Biochemist: The target is a Rhodobacterales phage tail assembly chaperone (protein E, or 41 or 14), possibly just one domain. Its site mixes greasy side chains with carboxylates and amides. How can a nanobody cover the former without stranding the latter, stripped of water and hydrogen bonds?

The target is: MDLPIEVKLTRPVVVNEQTYDKLAFDEPDLDAQIAYAELEASFPKPKMVKQSDGSELAVHSPITAAKVNRFWLARLSGVSEAVVGKIKDSDLEAVNAAAEAILGFKEGKGEGAGSGNEPPAK

The starting nanobody is: EVQLLESGGGEVQPGGSLRLSCAASGFFFRYSEMSWYRQAPGKQREWVSVILVSGSAYYAESVKGRFTISRDNAKNTLYLQMSSLRAEDTAVYYCAKHNIGTAAPEPAYWGQGTLVTVKP

The predicted pose of the binder on its target:
């Protein structure tokens, strides 16, 4: 894939009198590895959820998941979490797709399945 | 594209041990939470274990103390060391990758699976 992946924001973000109307996402570096390890150390333990068939599942809280999302969007784009935290919902799909393309490949657009038993394309 | 290829399955006697491997490619493995799931014949797929980016690991109660999940980021490989195997551990074992930053508890990508059979 060609890096950086540029995403234009349909709803520009203004932080500290600076306007962000696009973000460029690039591969992580060693500092990102260190910073993420420190962030993960701050997470509460995942909740163990018992499913109806008696099996268990470890589940991160929605707050934890959101913090991880914000962290990676900021790290891959080089802007602060303050900027990322103001991205409007209408732009989230595009920025998340860029981050997922860099950190974990995902083909296609708008597919709604995603859970459980979905194999890789091809 | 994400690829997950499991190996290491086979037949084993009760009380025996096996180590499963999952070779990963197409993504930055070291930034992904990785899981093992299993599916016994005629049953629903069930979660077995998850390993976080830091190496912190969590287990289903049915395997706790007997199975150990680990990862080798240099080799892009996920492992499941299984010991004290029982007949109820017979299943196809799947390697799975979680999406970054999602609140959803289930993985986004799955391997093809490797069969573990524990003979009675």
């Amino acid at each position: 894939m060609d890096l950086p992946i540029e995403v234009k924001l349909t709803r520009p973000v203004v932080v500290n009198e600076q306007t962000y109307d696009k973000l460029a996402f690039d591969e992580p570096d060693l500092d990102a590895q260190i910073a993420y390890a420190e962030l993960e150390a701050s997470f509460p333990k995942p909740k163990m959820v018992k499913q109806s068939d008696g099996s268990e599942l470890a589940v991160h809280s929605p707050i934890t998941a959101a913090k991880v999302n914000r962290f990676w969007l900021a790290r891959l784009s080089g802007v602060s979490e303050a900027v990322v935290g103001k991205i409007k919902d209408s732009d989230l799909e595009a920025v998340n797709a860029a981050a997922e393309a860099i950190l974990g490949f995902k083909e296609g657009k708008g597919e709604g399945a995603g859970s459980g038993n979905e194999p890789p394309a091809k | 594209e994400v690829q997950l290829l499991e190996s290491g399955g086979g037949e084993v006697q009760p009380g025996g041990s096996l180590r499963l491997s999952c070779a990963a490619s197409g993504f930055f493995f070291r930034y992904s939470e990785m899981s093992w799931y299993r599916q016994a014949p005629g049953k629903q797929r069930e979660w077995v274990s998850v390993i976080l980016v830091s190496g912190s690991a969590y287990y289903a109660e049915s395997v706790k103390g007997r199975f150990t999940i680990s990862r080798d980021n240099a080799k892009n490989t996920l492992y499941l060391q299984m010991s004290s195997l029982r007949a109820e551990d017979t299943a196809v074992y799947y390697c799975a990758k979680h999406n970054i930053g999602t609140a959803a508890p289930e993985p986004a990508y799955w391997g093809q699976g490797t069969l573990v059979t524990v003979k009675p």

Structural biologist: We can compare a ranked series of mutants, each built on the best design so far, the incumbent. All structures and binding effects here are computed, not measured. Numbering runs sequentially along each chain, not by an antibody scheme.

Biochemist: How would I100P, in CDR3, change engagement with the target?

Structural biologist: Predicted engagement is about unchanged, so the start stays. Isoleucine touches target Trp72 and Leu103, while proline keeps only Leu103. Binder Phe28 also loses a backbone hydrogen bond; the contacts don't explain why these losses cost so little.

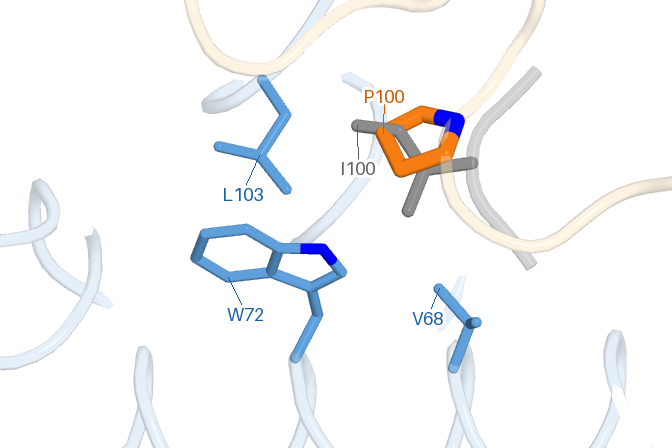
I100P near target Val68, Trp72 and Leu103, with the old side chain gray, the new orange and target residues blue. The close-ups each come from a single predicted structure, whose polar contacts are dashed; the text counts only contacts that most of the models share.

Biochemist: Would it bind better or worse after E33T, in CDR1?

Structural biologist: Worse, by prediction, so glutamate stays. Despite lying near the like-charged target Glu40, it rests against and hydrogen-bonds to target His60. Threonine may be too short for that, though this mutant can't be placed reliably.

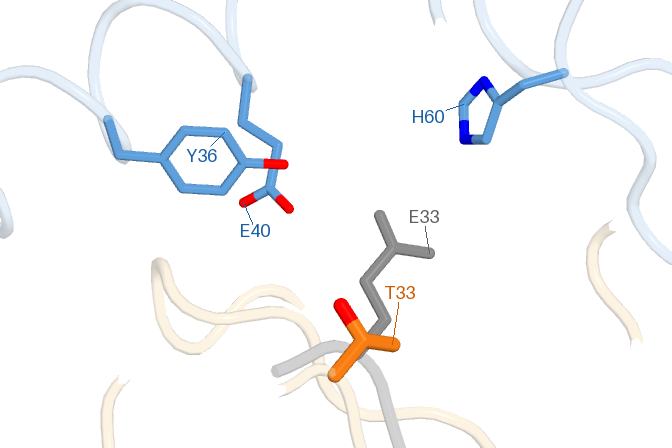
E33T near target Tyr36, Glu40 and His60.

Biochemist: Is binding impaired by A103L, in CDR3?

Structural biologist: Not at all; predicted binding is greatly enhanced, making this the incumbent. Alanine only grazes the surface, whereas leucine nestles against target Phe43, His60, Ala65 and Val68, probably filling a largely hydrophobic hollow. The pose shifts, and the backbone of binder Gly101 gains a hydrogen bond to target Asn69.

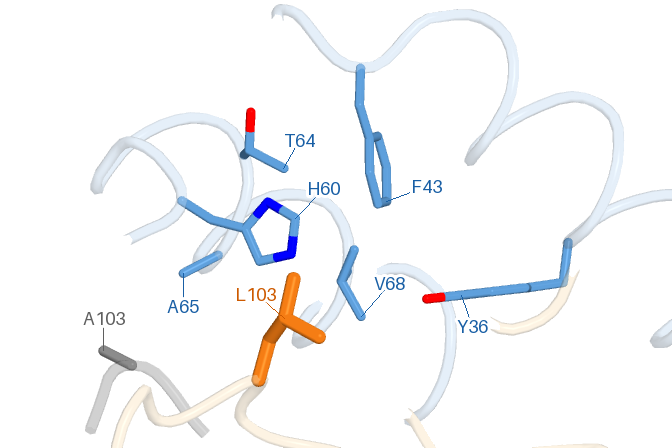
A103L near target Phe43, His60, Ala65 and Val68, with the old binder laid onto the new pose.

Biochemist: Would I regret ordering Y58L + Y109R?

Structural biologist: Not really; expected binding is similar, and the incumbent stands. In CDR2, Leu58 keeps tyrosine's contact with target Pro46 and adds Met48. In CDR3, Arg109 gives up tyrosine's packing against target Lys106 and Ser115. Gains and losses may cancel, or both may be minor.

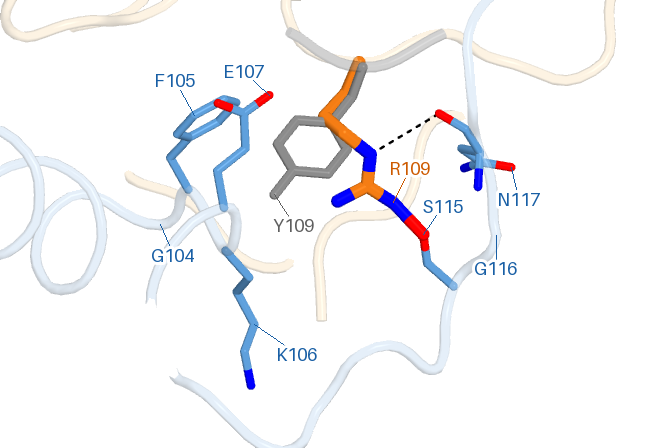
Y109R near target Lys106, Ser115 and Asn117.

Biochemist: What would Y109H do to engagement?

Structural biologist: It leaves modelled engagement about the same and isn't kept. Histidine likewise lets go of target Lys106 and Ser115, merely brushing Asn117, so those contacts seem dispensable.

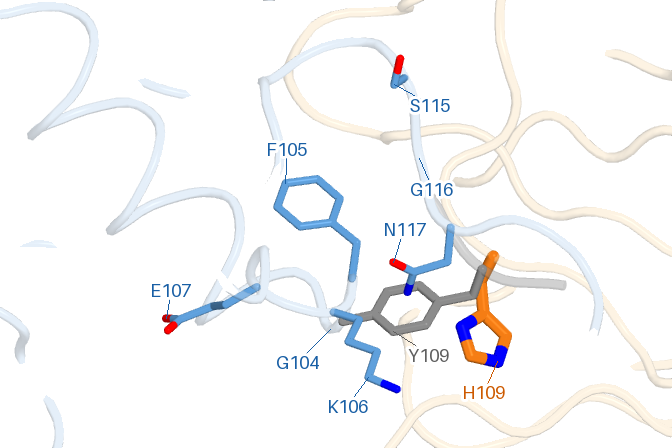
Y109H near target Lys106, Ser115 and Asn117.

Biochemist: Better or worse after Y31F + V53L?

Structural biologist: Far worse in the prediction, so neither stays. In CDR1, Tyr31 lies against target Pro28, Gln33 and Trp72. In CDR2, Val53 touches target Tyr36 and hydrogen-bonds through its backbone to target Glu40. The mutant has no trustworthy pose, and this pair alone can't assign blame.

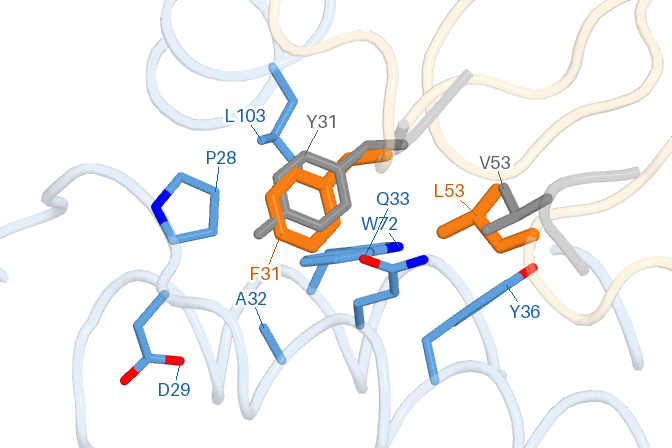
Y31F + V53L near target Pro28, Gln33, Tyr36 and Trp72.

Biochemist: Does F28N + Y58N impair binding?

Structural biologist: Yes, predicted binding is severely impaired, and the incumbent holds. Phe28, in CDR1, covers target Leu103, and binder Tyr58 covers target Pro46. Both asparagines scarcely reach these partners, and the pose moves. Small amides probably replace that nonpolar packing poorly, but their effects aren't separable.

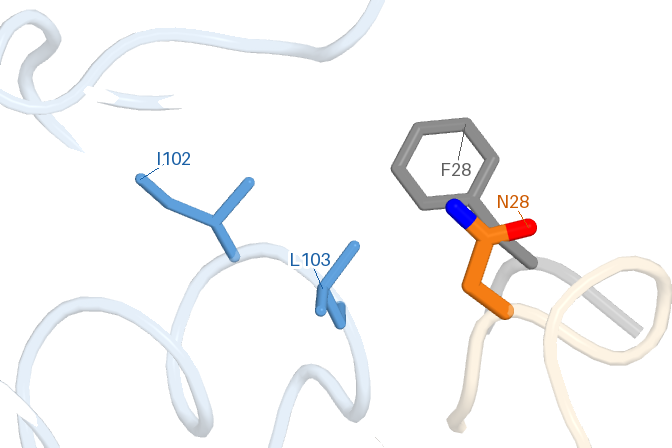
F28N near target Ile102 and Leu103.

Biochemist: Is T102S, in CDR3, an order I'd regret?

Structural biologist: Not really; computed binding hardly changes, so threonine stays. It only skims target Ala65, Asn69, Asn96 and Glu100, and serine skims Ala65 alone. There seems little packing to lose.

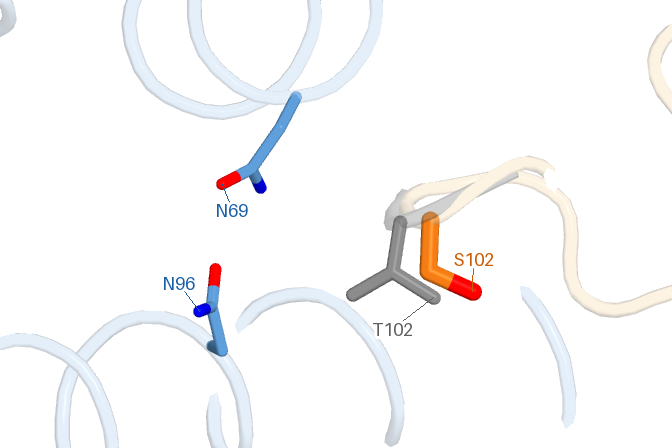
T102S near target Asn69 and Asn96.

Biochemist: How would S54T, in CDR2, change engagement?

Structural biologist: It strengthens predicted engagement and becomes the incumbent. Threonine keeps serine's backbone and side-chain hydrogen bonds to target Glu40, and now packs against that residue and target Ala37. The extra methyl plausibly adds buried surface while the hydroxyl still satisfies the carboxylate.

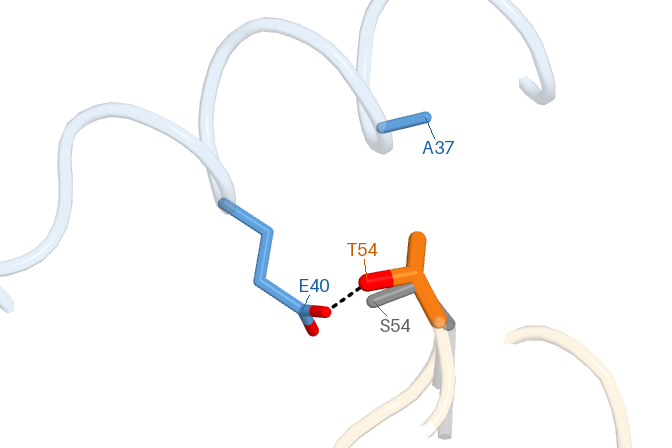
S54T near target Ala37 and Glu40.

Biochemist: Would F28L bind better or worse?

Structural biologist: Neither; it's expected to be similar, and isn't adopted. Leucine loses target Ile102 but retains target Pro28 and Leu103, including the backbone hydrogen bond to the latter. An aromatic ring appears unnecessary.

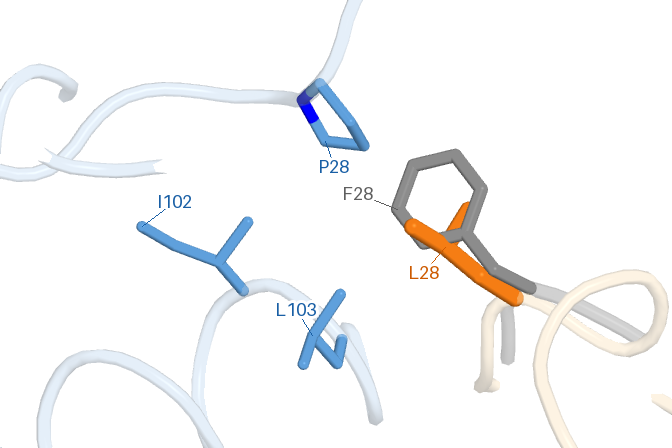
F28L near target Pro28, Ile102 and Leu103.

Biochemist: Is binding impaired by F28R + G101V?

Structural biologist: No, modelled binding is enhanced, and both mutations join the incumbent. Arginine gives up packing on target Pro28 and Ile102 but keeps its Leu103 contacts, adding a salt bridge to target Glu27 and a hydrogen bond to Ile102's backbone. In CDR3, glycine offers only backbone hydrogen bonds, to target Asn69 and Glu100. Valine still bonds to Asn69 and lies against target Asn96, Ala99 and Glu100. Either mutation, or both, could supply the gain.

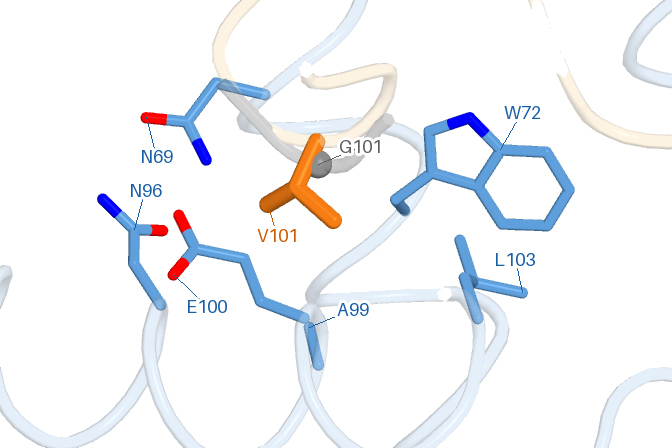
G101V near target Asn69, Asn96, Ala99 and Glu100.

Biochemist: Would I regret E33Q + L103S?

Structural biologist: Probably; predicted binding gets much worse, so it's dropped. Glutamine loses glutamate's hydrogen bond to target His60. Serine keeps target Ala65 but loses His60 and Val68, and the nanobody shifts. A new salt bridge from binder Lys97 to target Glu100 apparently can't compensate. The earlier single mutants suggest both positions contribute.

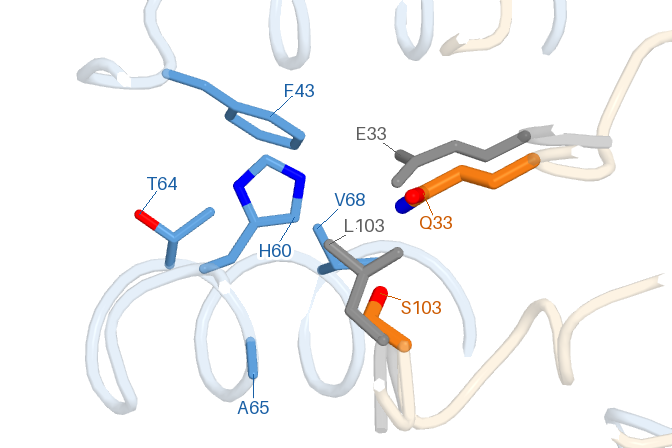
E33Q + L103S near target Phe43, His60, Ala65 and Val68.

Biochemist: How would V53N + V101Y affect engagement?

Structural biologist: It sharply weakens computed engagement, so both valines stay. Asparagine preserves the contacts with target Tyr36 and Glu40. Tyrosine reaches target Trp72 and Leu103 and hydrogen-bonds to Glu100, but loses the backbone-to-backbone bond with target Asn69. Meanwhile, binder Asn99 loses target Glu100, and binder Ile100 loses target Leu103. The ring may crowd its neighbours, or burying asparagine may be costly.

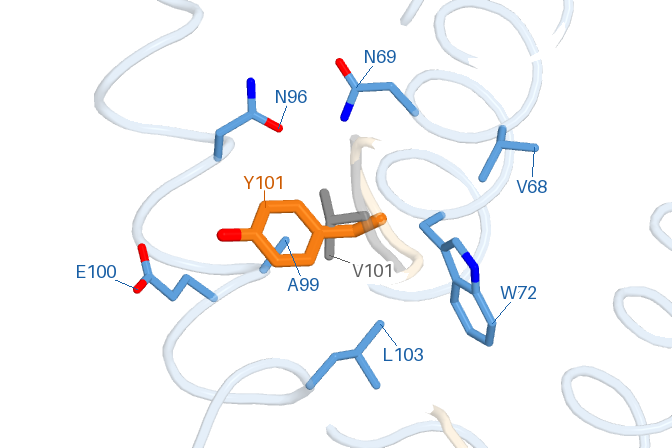
V101Y near target Asn69, Trp72, Glu100 and Leu103.

Biochemist: Better or worse with Y31F alone?

Structural biologist: Neither, by prediction, and tyrosine stays. Phenylalanine loses the hydrogen bond to target Gln33 and the contact with target Leu103, but still lies against Pro28, Gln33 and Trp72, adding Ala32. The hydroxyl seems optional. That points toward V53L in the earlier pair, although the background differs.

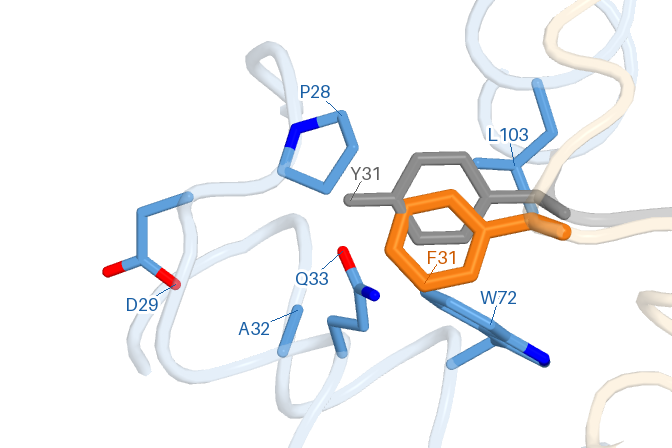
Y31F near target Pro28, Ala32, Gln33 and Trp72.

Biochemist: Does Y31F + L52G impair binding?

Structural biologist: Yes, expected binding is impaired, and the incumbent remains. Phenylalanine keeps tyrosine's packing without its hydrogen bond. In CDR2, Leu52 leans on target Glu40 and His60, whereas glycine hardly reaches Glu40. Since Y31F alone is tolerated, the missing leucine is the likely cause.

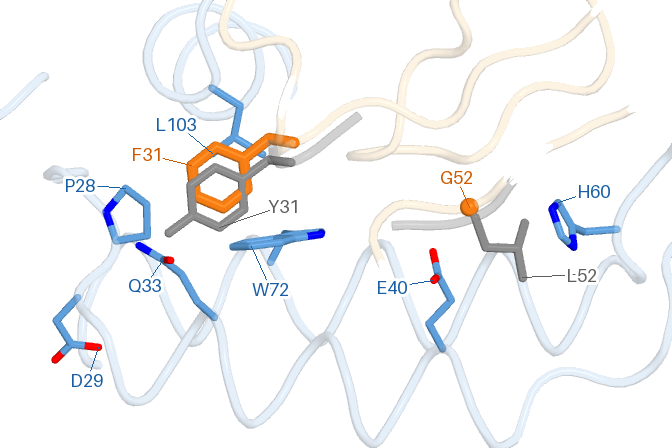
Y31F + L52G near target Gln33, Glu40, His60 and Trp72.

Biochemist: Would I regret ordering R30H, in CDR1?

Structural biologist: Not really; predicted binding is about unchanged, and arginine stays. It touches and hydrogen-bonds to target Gln33, which histidine only grazes. As with Y31F, a hydrogen bond to this amide seems worth little, perhaps because water can substitute.

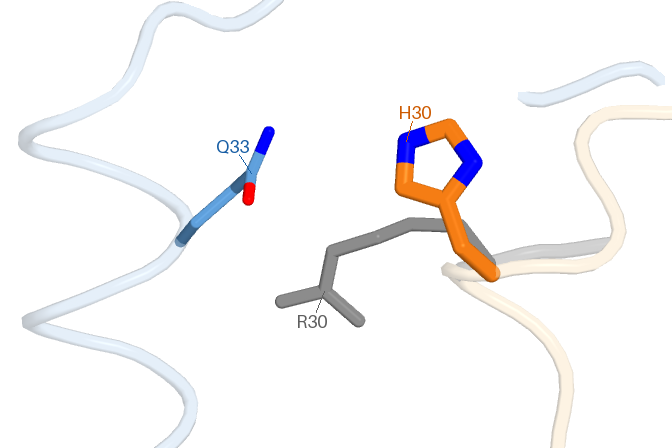
R30H near target Gln33.

Biochemist: Which design ranks highest overall?

Structural biologist: The one carrying F28R + S54T + G101V + A103L. Its predicted binding is far better than the start's, and its interface is confidently modelled.

Its sequence is: EVQLLESGGGEVQPGGSLRLSCAASGFRFRYSEMSWYRQAPGKQREWVSVILVTGSAYYAESVKGRFTISRDNAKNTLYLQMSSLRAEDTAVYYCAKHNIVTLAPEPAYWGQGTLVTVKP

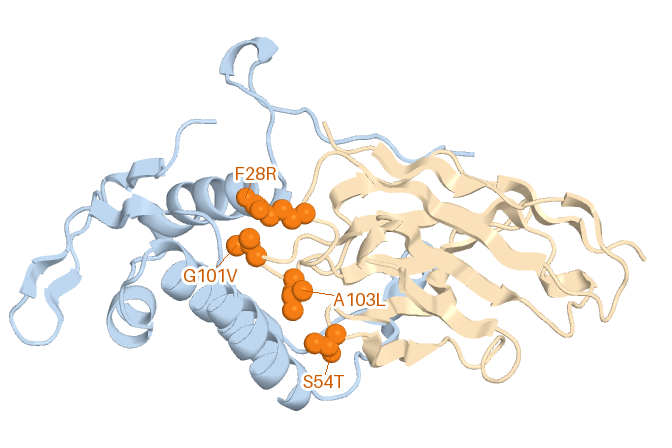
The whole final complex, target pale blue and binder pale orange, with side chains that differ from the start as orange spheres.

Biochemist: So what does this target want from a binder?

Structural biologist: The predictions favor added nonpolar packing that preserves hydrogen bonds to target Glu40, His60 and Asn69. The clearest cases are leucine at binder position 103, against target His60, Ala65 and Val68, and threonine at binder position 54, against target Glu40. Binder Arg28 and Val101 are favored as a pair, offering a countercharge to target Glu27 and compact packing beside target Ala99.

They also favor keeping binder Glu33 and Leu52 against target His60, and probably binder Val53 against target Tyr36. On the binder, either tyrosine or phenylalanine serves at 31, while 30, 100, 102 and 109 tolerate the mutations tried. Framework Tyr37 and Trp47 rest on the target strand around Leu57, but their importance is untested.

The predictions argue against threonine at binder position 33 and against shrinking 52 or 103. They also disfavor leucine or asparagine at 53, tyrosine at 101, and asparagines at 28 and 58, though those warnings rest on double mutants.